# Fitting a helical minibinder to a DUF3108 protein

How can a bundle of helices hold on to a surface where greasy and charged side chains lie close together? Burying hydrocarbon is generally favorable, but a buried charge loses its water and needs a partner in return. The strands and loops of our target, a DUF3108 domain-containing protein from Chitinophaga, pose this problem to a 94-residue minibinder.

Target sequence: MKQFLTTFLVIGMLFPAMTGFGRQQTDGLYLSLSDYLGHHLYGSGSIKLHTRKAYLSVQSDAATQHVSRDSVFAVALTAGKTFRLIGHDYYEILNRNAQLLLYKRKVMSSGKAFPADTFRYYFSAGDGPVHELTSWNLKQAFPERASWADKLDTNFHQESDLIAYDSYHHMYKLEWLLQ

Starting binder: SEEDIDEDDILSLFNKAEESSSSEEEEDEDSSGSSGSALREVKDALLDYVDSKAPGDPAFKADARKHIKSSEGNSDDLFQIFLYILDKIASLQQ

This is the structural model for those sequences.
Amino acid sequence: MKQFLTTFLVIGMLFPAMTGFGRQQTDGLYLSLSDYLGHHLYGSGSIKLHTRKAYLSVQSDAATQHVSRDSVFAVALTAGKTFRLIGHDYYEILNRNAQLLLYKRKVMSSGKAFPADTFRYYFSAGDGPVHELTSWNLKQAFPERASWADKLDTNFHQESDLIAYDSYHHMYKLEWLLQ
Amino acid sequence: SEEDIDEDDILSLFNKAEESSSSEEEEDEDSSGSSGSALREVKDALLDYVDSKAPGDPAFKADARKHIKSSEGNSDDLFQIFLYILDKIASLQQ
């Protein structure tokens, strides 16, 4: 059996690998913020979410392992999506930043029509609790930053602007301002 | 019932759909394409999952069905709906 696959340009898998730039293992658990920031996945195979259990399962070479939901910072799922896990809640992580993480969740209104792709946004200070992304919550999360409240008021004129992406710096505007 | 569909089965279907979704919702094949078929399989599995986990909640099922159908555009939107359903199902059991 040859290394077609080693050649990788791998044929069927060709192919996206070139666009994926060294994509290795994509699914697994991040047991800490530090592991998330360093791309250090726990597990070597598929994840079972076990929606009603206090644990997830992850495949390893040797066996299926049960990992307490309280021991997991985030879950990485196929296609590069990573979700902060808090109990049974999943928040899609939008960035990799040691001081500020940004999240989104789709808005689901009971029986009401909302515009497609309507999202609520959230943040955490590092691995702290997840809060709704509001100017008030941001001010409370970084109280030792003397100019932070003024920076927020000067740079954002409405709450929907808080998630703005700075294309020049290749990060969210909040991340750049928090530096 | 839950015996057939659980969340990891749905996640596997998403993985399949994402692998084919490079060809995504092209719909070129008239028969709604294989990627369209993969997403349809995901949608059907999500509906079965809701039925199995919340059989006595027709309002939730109707709401979930509405959101699932409105997402025919892409798998990213469906994945967000999947996470919403997981959250709702977990909260119903608590």

Every structure here is a model, and every effect on binding is predicted from those models, not measured. Each step makes swaps in the incumbent, the best binder so far, and is compared with it.

## Step 1: N15K + D76E + L86K

The binder's Asn15 rests on target Thr78, its Asp76 forms a salt bridge with target Lys81, and its Leu86 touches target Thr51. The variant ranks lower. It has no reliable pose, so blame is hard to assign, though lysine may be costly where a leucine packed.

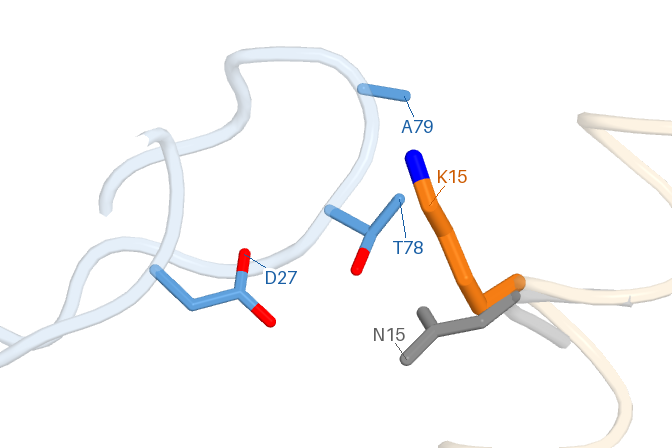
N15K overlaid on the incumbent's pose near target Asp27, Thr78 and Ala79, with the old side chain gray, the new one orange and target residues blue. Dashes in these pictures mark polar contacts in a single prediction; a bond that most other predictions lack is treated as absent in the text.

## Step 2: E18Q + Y49W

Binder Glu18 lies against target Ala79, while binder Tyr49 only grazes target Thr51. The ranking is essentially unchanged, and the incumbent stays. Gln18 touches target Thr78 and Ala79, and Trp49 finds no lasting partner, suggesting that both positions are peripheral.

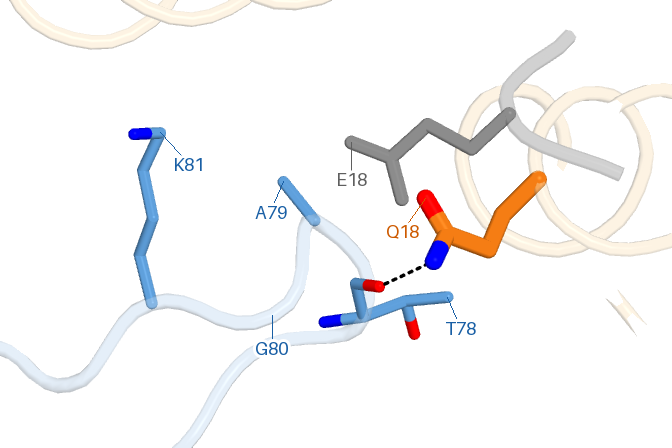
E18Q beside target Thr78, Ala79, Gly80 and Lys81.

## Step 3: E7N + D8T

In helix 1, Glu7 touches target Leu49 and hydrogen-bonds to target Thr51, including its backbone. Asp8 leans on target Lys48. The calculation disfavors this pair. No dependable pose emerges; plausibly, asparagine is too short to keep glutamate's bonds, and losing two acids weakens attraction to a basic loop.

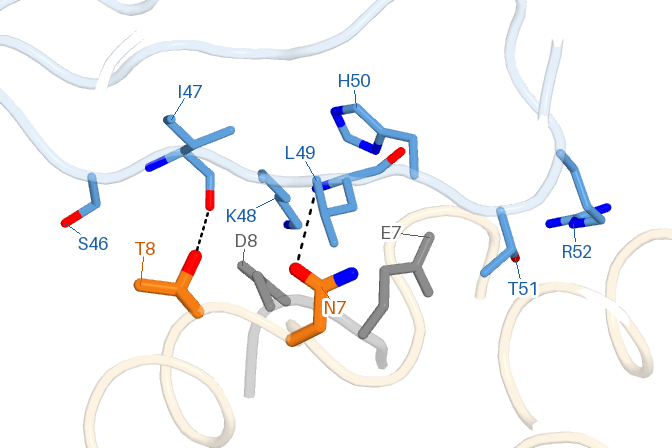
E7N and D8T along the target segment from Ser46 to Arg52.

## Step 4: E18K + D63K + L83H

Binder Glu18 contacts target Ala79, Asp63 contacts target Ser110, and Leu83 nestles against target Phe83 and Tyr90. This design ranks lower, with an uncertain pose. Polar histidine may suit the aromatic patch poorly, but the added lysines could also be responsible.

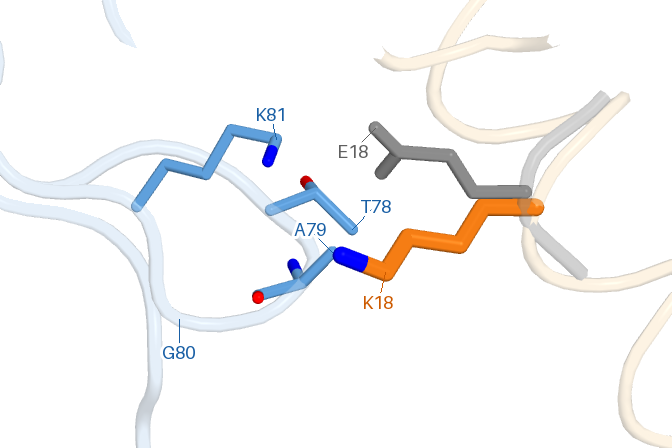
E18K overlaid on the incumbent's pose near target Thr78, Ala79 and Lys81.

## Step 5: N15K + Q80D

Binder Asn15 sits on target Thr78. Gln80, in helix 4, hydrogen-bonds to the target's Glu92 and Lys106 backbone and packs against its Lys106 and Phe119. The pair ranks higher and becomes the incumbent.

Lys15 forms a salt bridge with target Asp27. Asp80 keeps the packing but loses both hydrogen bonds and brings a like charge near target Glu92. The bridge is the more obvious explanation, though neither swap is tested alone.

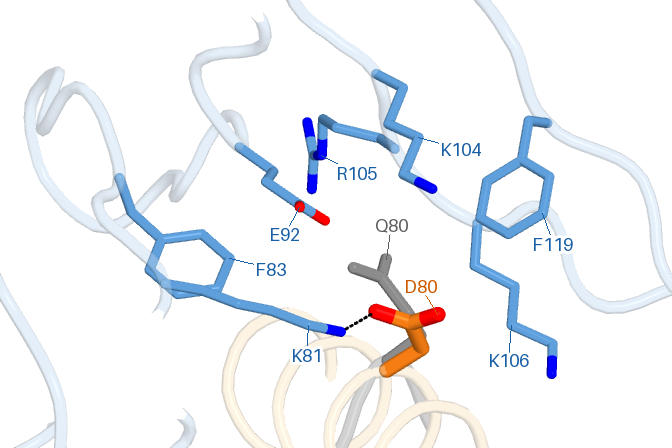
Q80D among target Glu92, Lys106 and Phe119.

## Step 6: L11R + E18D

In the new incumbent, Leu11 packs against target Leu49 and Glu18 bonds to the backbone of target Ala79. The calculation finds little difference, so neither swap is kept. Arg11 retains the packing, pairs with target Asp27 and bonds to the target's Ile47 backbone; Asp18 bonds to target Thr78. Desolvation may cancel what the added polar contacts earn.

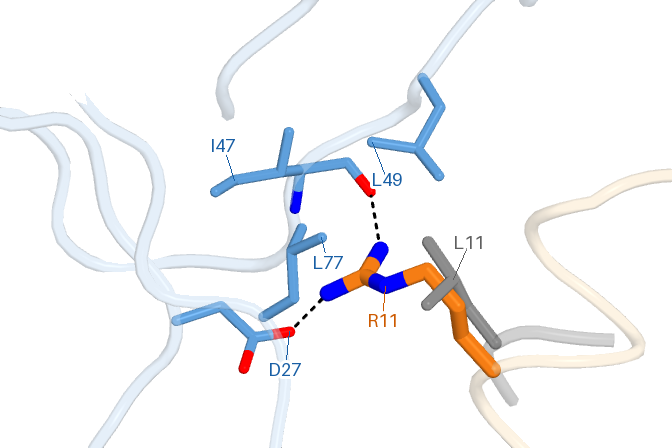
L11R near target Asp27, Ile47, Leu49 and Leu77.

## Step 7: D63L + Y84T

Asp63, in helix 3, touches target Ser110 and bonds to the backbone of target Gly111. Binder Tyr84 lies on target Met108. The calculation favors the variant, and both swaps are carried forward.

Leu63 packs against target Met108 and Ser110, Thr84 still reaches that methionine, and binder Phe60 joins them. Methionine's flexible, nonpolar side chain probably benefits from this hydrophobic cover, although the two swaps cannot be separated.

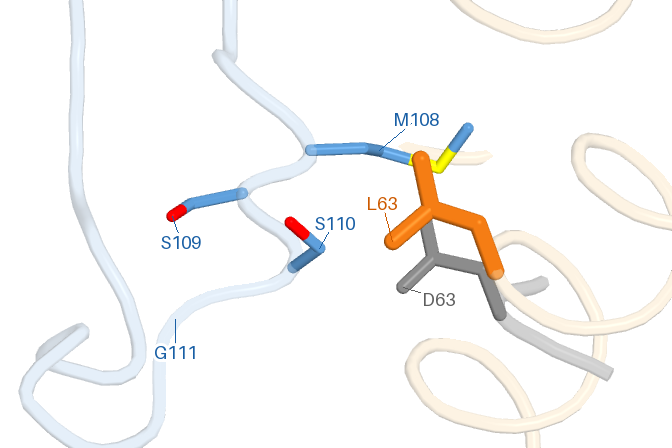
D63L against the target loop from Met108 to Gly111.

## Step 8: E18D + D76A

Binder Glu18 bonds to the target's Ala79 backbone, and Asp76 now rests against target Lys81. The result is a near tie, leaving the incumbent in place. Both shorter side chains only skim the target, so the original contacts seem to contribute little.

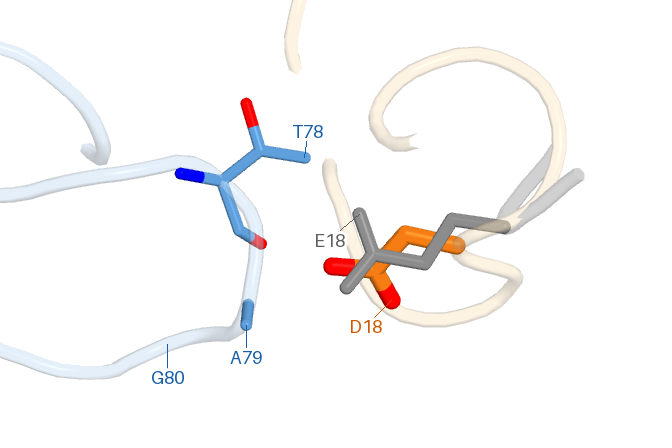
E18D beside target Thr78, Ala79 and Gly80.

## Step 9: D8L + D77K

Binder Asp8 touches target Lys48 and bonds to the target's Leu49 backbone. Asp77 pairs with target Lys106 but also lies near the acidic target Asp117. The variant ranks far lower and yields no trustworthy pose. Leucine cannot make the side-chain hydrogen bond, and Lys77 might repel the target's lysine.

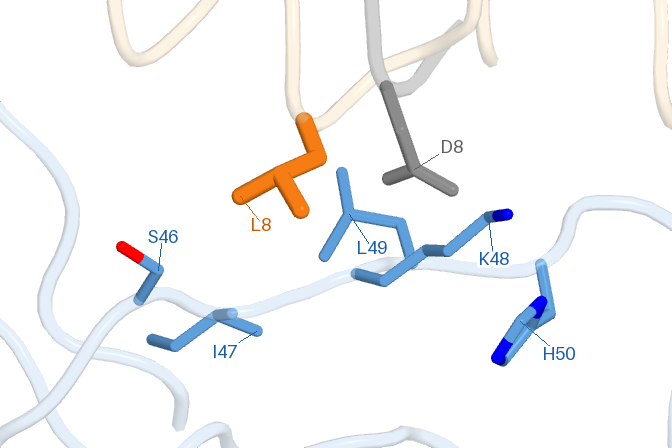
D8L near target Lys48, Leu49 and His50.

## Step 10: D8L + D87K

The swap at Asp8, which contacts target Lys48 and Leu49, now accompanies one at binder Asp87, which pairs with target Arg105 near target Asp89. This combination is strongly disfavored, and its pose is unresolved. Suspicion falls on the shared D8L, but each variant also places lysine by a positive target residue.

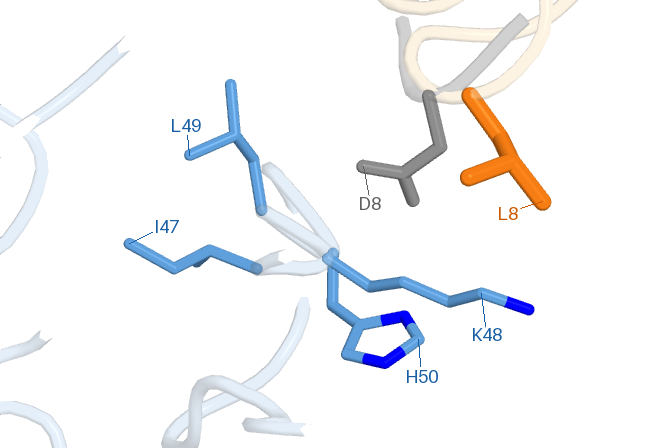
D8L overlaid on the incumbent's pose near target Ile47, Lys48, Leu49 and His50.

## Step 11: F60V + F79S

Binder Phe60 covers target Met108, and binder Phe79 packs against target Leu77, Thr78 and Phe83. The design ranks much lower. The model cannot place it with confidence, probably because smaller side chains leave hydrophobic surface unfilled, at the interface or within the bundle.

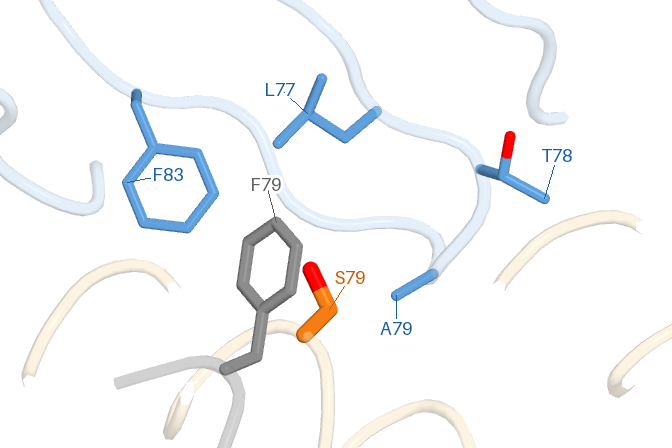
F79S facing target Leu77, Thr78, Ala79 and Phe83.

## Step 12: E7Y + L63V

Binder Glu7 hydrogen-bonds to target Thr51, while Leu63 lies across target Met108 and Ser110. The calculation disfavors these swaps heavily, again without a settled pose. Tyrosine may not reproduce the carboxylate's bonds, and valine is both shorter than leucine and a poorer helix former.

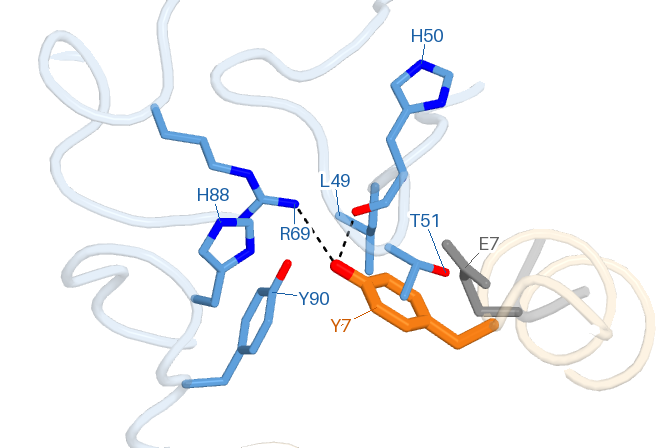
E7Y near target Leu49, His50, Thr51 and Tyr90.

## Step 13: A64E + L86W

Binder Ala64 just brushes target Met108, as Leu86 now does target Leu49 and Thr51. Here the variant ranks far lower.

Glu64 remains marginal, while Trp86 packs against target Leu49, Thr51 and Tyr90. However, binder Glu7 loses its bond to the Thr51 backbone, and binder Phe60 and Leu63 leave Met108. The bulky ring may shift the bundle, or the new charge may disturb the methionine's cover.

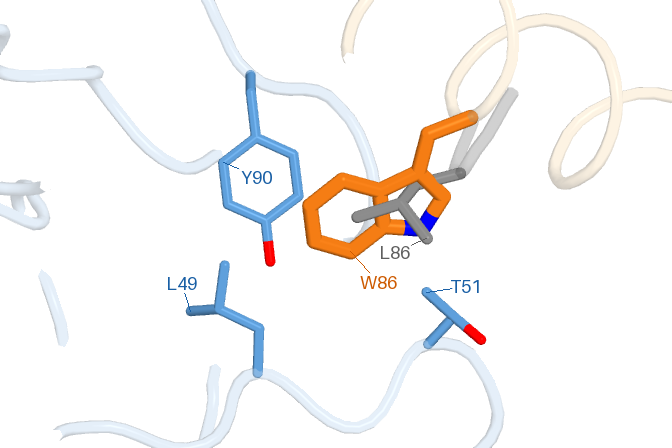
L86W among target Leu49, Thr51 and Tyr90.

## Step 14: E18D + H67N

Binder Glu18 bonds to target Ala79. His67 touches target Met108 and Phe114 and bonds to the target's Ser109 backbone. The ranking hardly moves, and the incumbent stands. Asp18 only skims target Thr78. Asn67 gives up Phe114 but keeps the other contacts, so the ring appears dispensable.

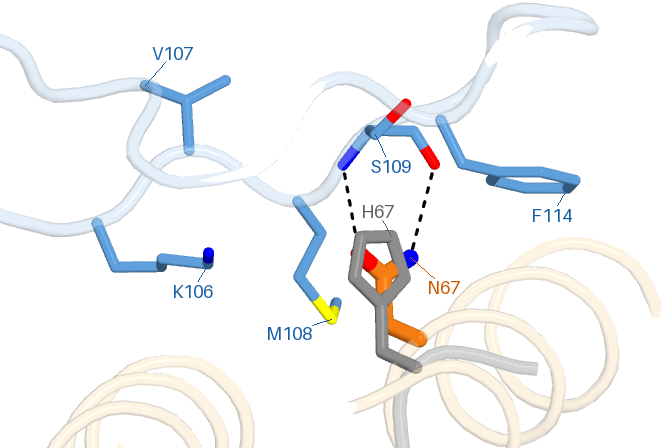
H67N near target Met108, Ser109 and Phe114.

## Step 15: D77M + Q93S

Binder Asp77 sits between the target's Lys106 and Asp117, and Gln93 touches target Arg52. The variant comes out about level and is not adopted. Met77 packs against target Asp117, and Ser93 keeps the arginine contact. Losing a salt bridge may be balanced by losing a repulsion.

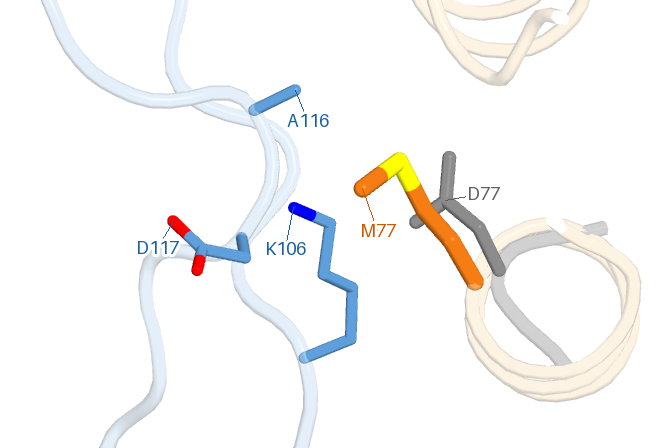
D77M near target Lys106, Ala116 and Asp117.

## Step 16: A62E + H67N + D87S

Binder Ala62 has no persistent target contact, and His67 meets target Met108, Ser109 and Phe114. Asp87 pairs with target Arg105, close to target Asp89. This trio ranks higher and becomes the incumbent.

Glu62 makes no lasting contact, and Asn67 behaves as in step 14. Ser87 hydrogen-bonds to the target's Asp89, Arg105 and His88 backbone, while binder Ile85 reaches target Met108. A hydroxyl can both donate and accept, serving either charge without repulsion. That makes D87S the likeliest contributor, though it is not isolated.

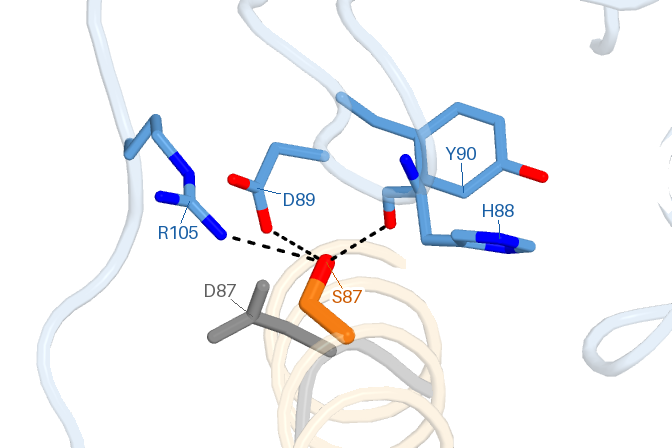
D87S among target His88, Asp89, Tyr90 and Arg105.

## Step 17: E2L + K53L + D77S

Binder Glu2 has no stable partner, the backbone of Lys53 bonds to target Arg52, and Asp77 pairs with target Lys106 near target Asp117. The calculation shows no clear preference, so the incumbent remains. Leu2 gains nothing, while Leu53 and Ser77 only graze their former partners. Again, the salt bridge at position 77 seems expendable.

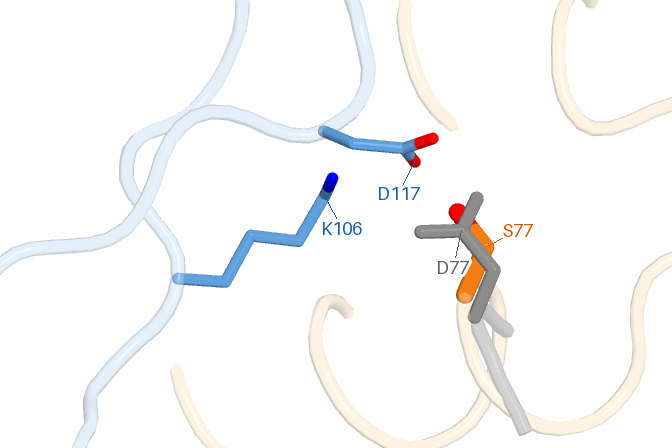
D77S near target Lys106 and Asp117.

## What this target wants

The best design comes from step 16 and carries N15K + A62E + D63L + H67N + Q80D + Y84T + D87S. It ranks far higher than the start, with a confidently predicted interface.

Final binder: SEEDIDEDDILSLFKKAEESSSSEEEEDEDSSGSSGSALREVKDALLDYVDSKAPGDPAFKELARKNIKSSEGNSDDLFDIFLTILSKIASLQQ

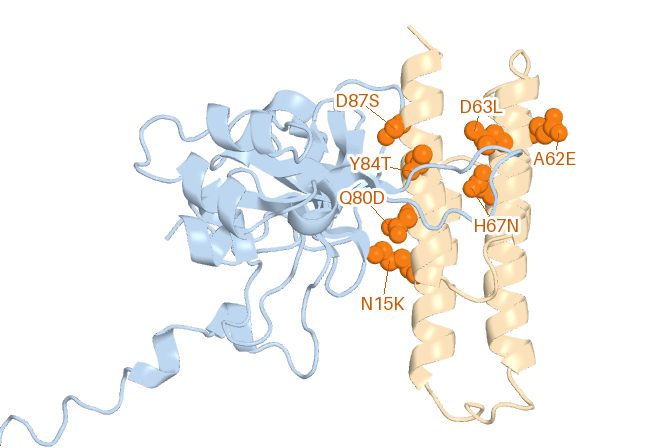
The final complex, with the target pale blue, the binder pale orange and side chains that differ from the start as orange spheres.

The predictions favor hydrophobic side chains over the target's nonpolar patches. Binder Phe79 and Leu83 cover target Leu77, Phe83 and Tyr90, while binder Phe60, Leu63, Thr84 and Ile85 surround target Met108.

Around these patches, the favored design has acids at binder positions 7 and 8 to bond with the target's Leu49 to Thr51 segment, lysine at 15 for target Asp27, and a small hydroxyl at 87 between target Asp89 and Arg105. Position 67 accepts histidine or asparagine, both bonding to the target's Ser109 backbone. Position 18 tolerates modest polar changes, and 77 tolerates neutral residues.

The calculation argues against replacing the acids at 7 and 8, shrinking the phenylalanines or Leu63, putting histidine at 83 or lysine or tryptophan at 86, and setting lysine at 77 or 87 beside the target's positive charges. Because the swaps come in groups, each of these preferences remains an inference.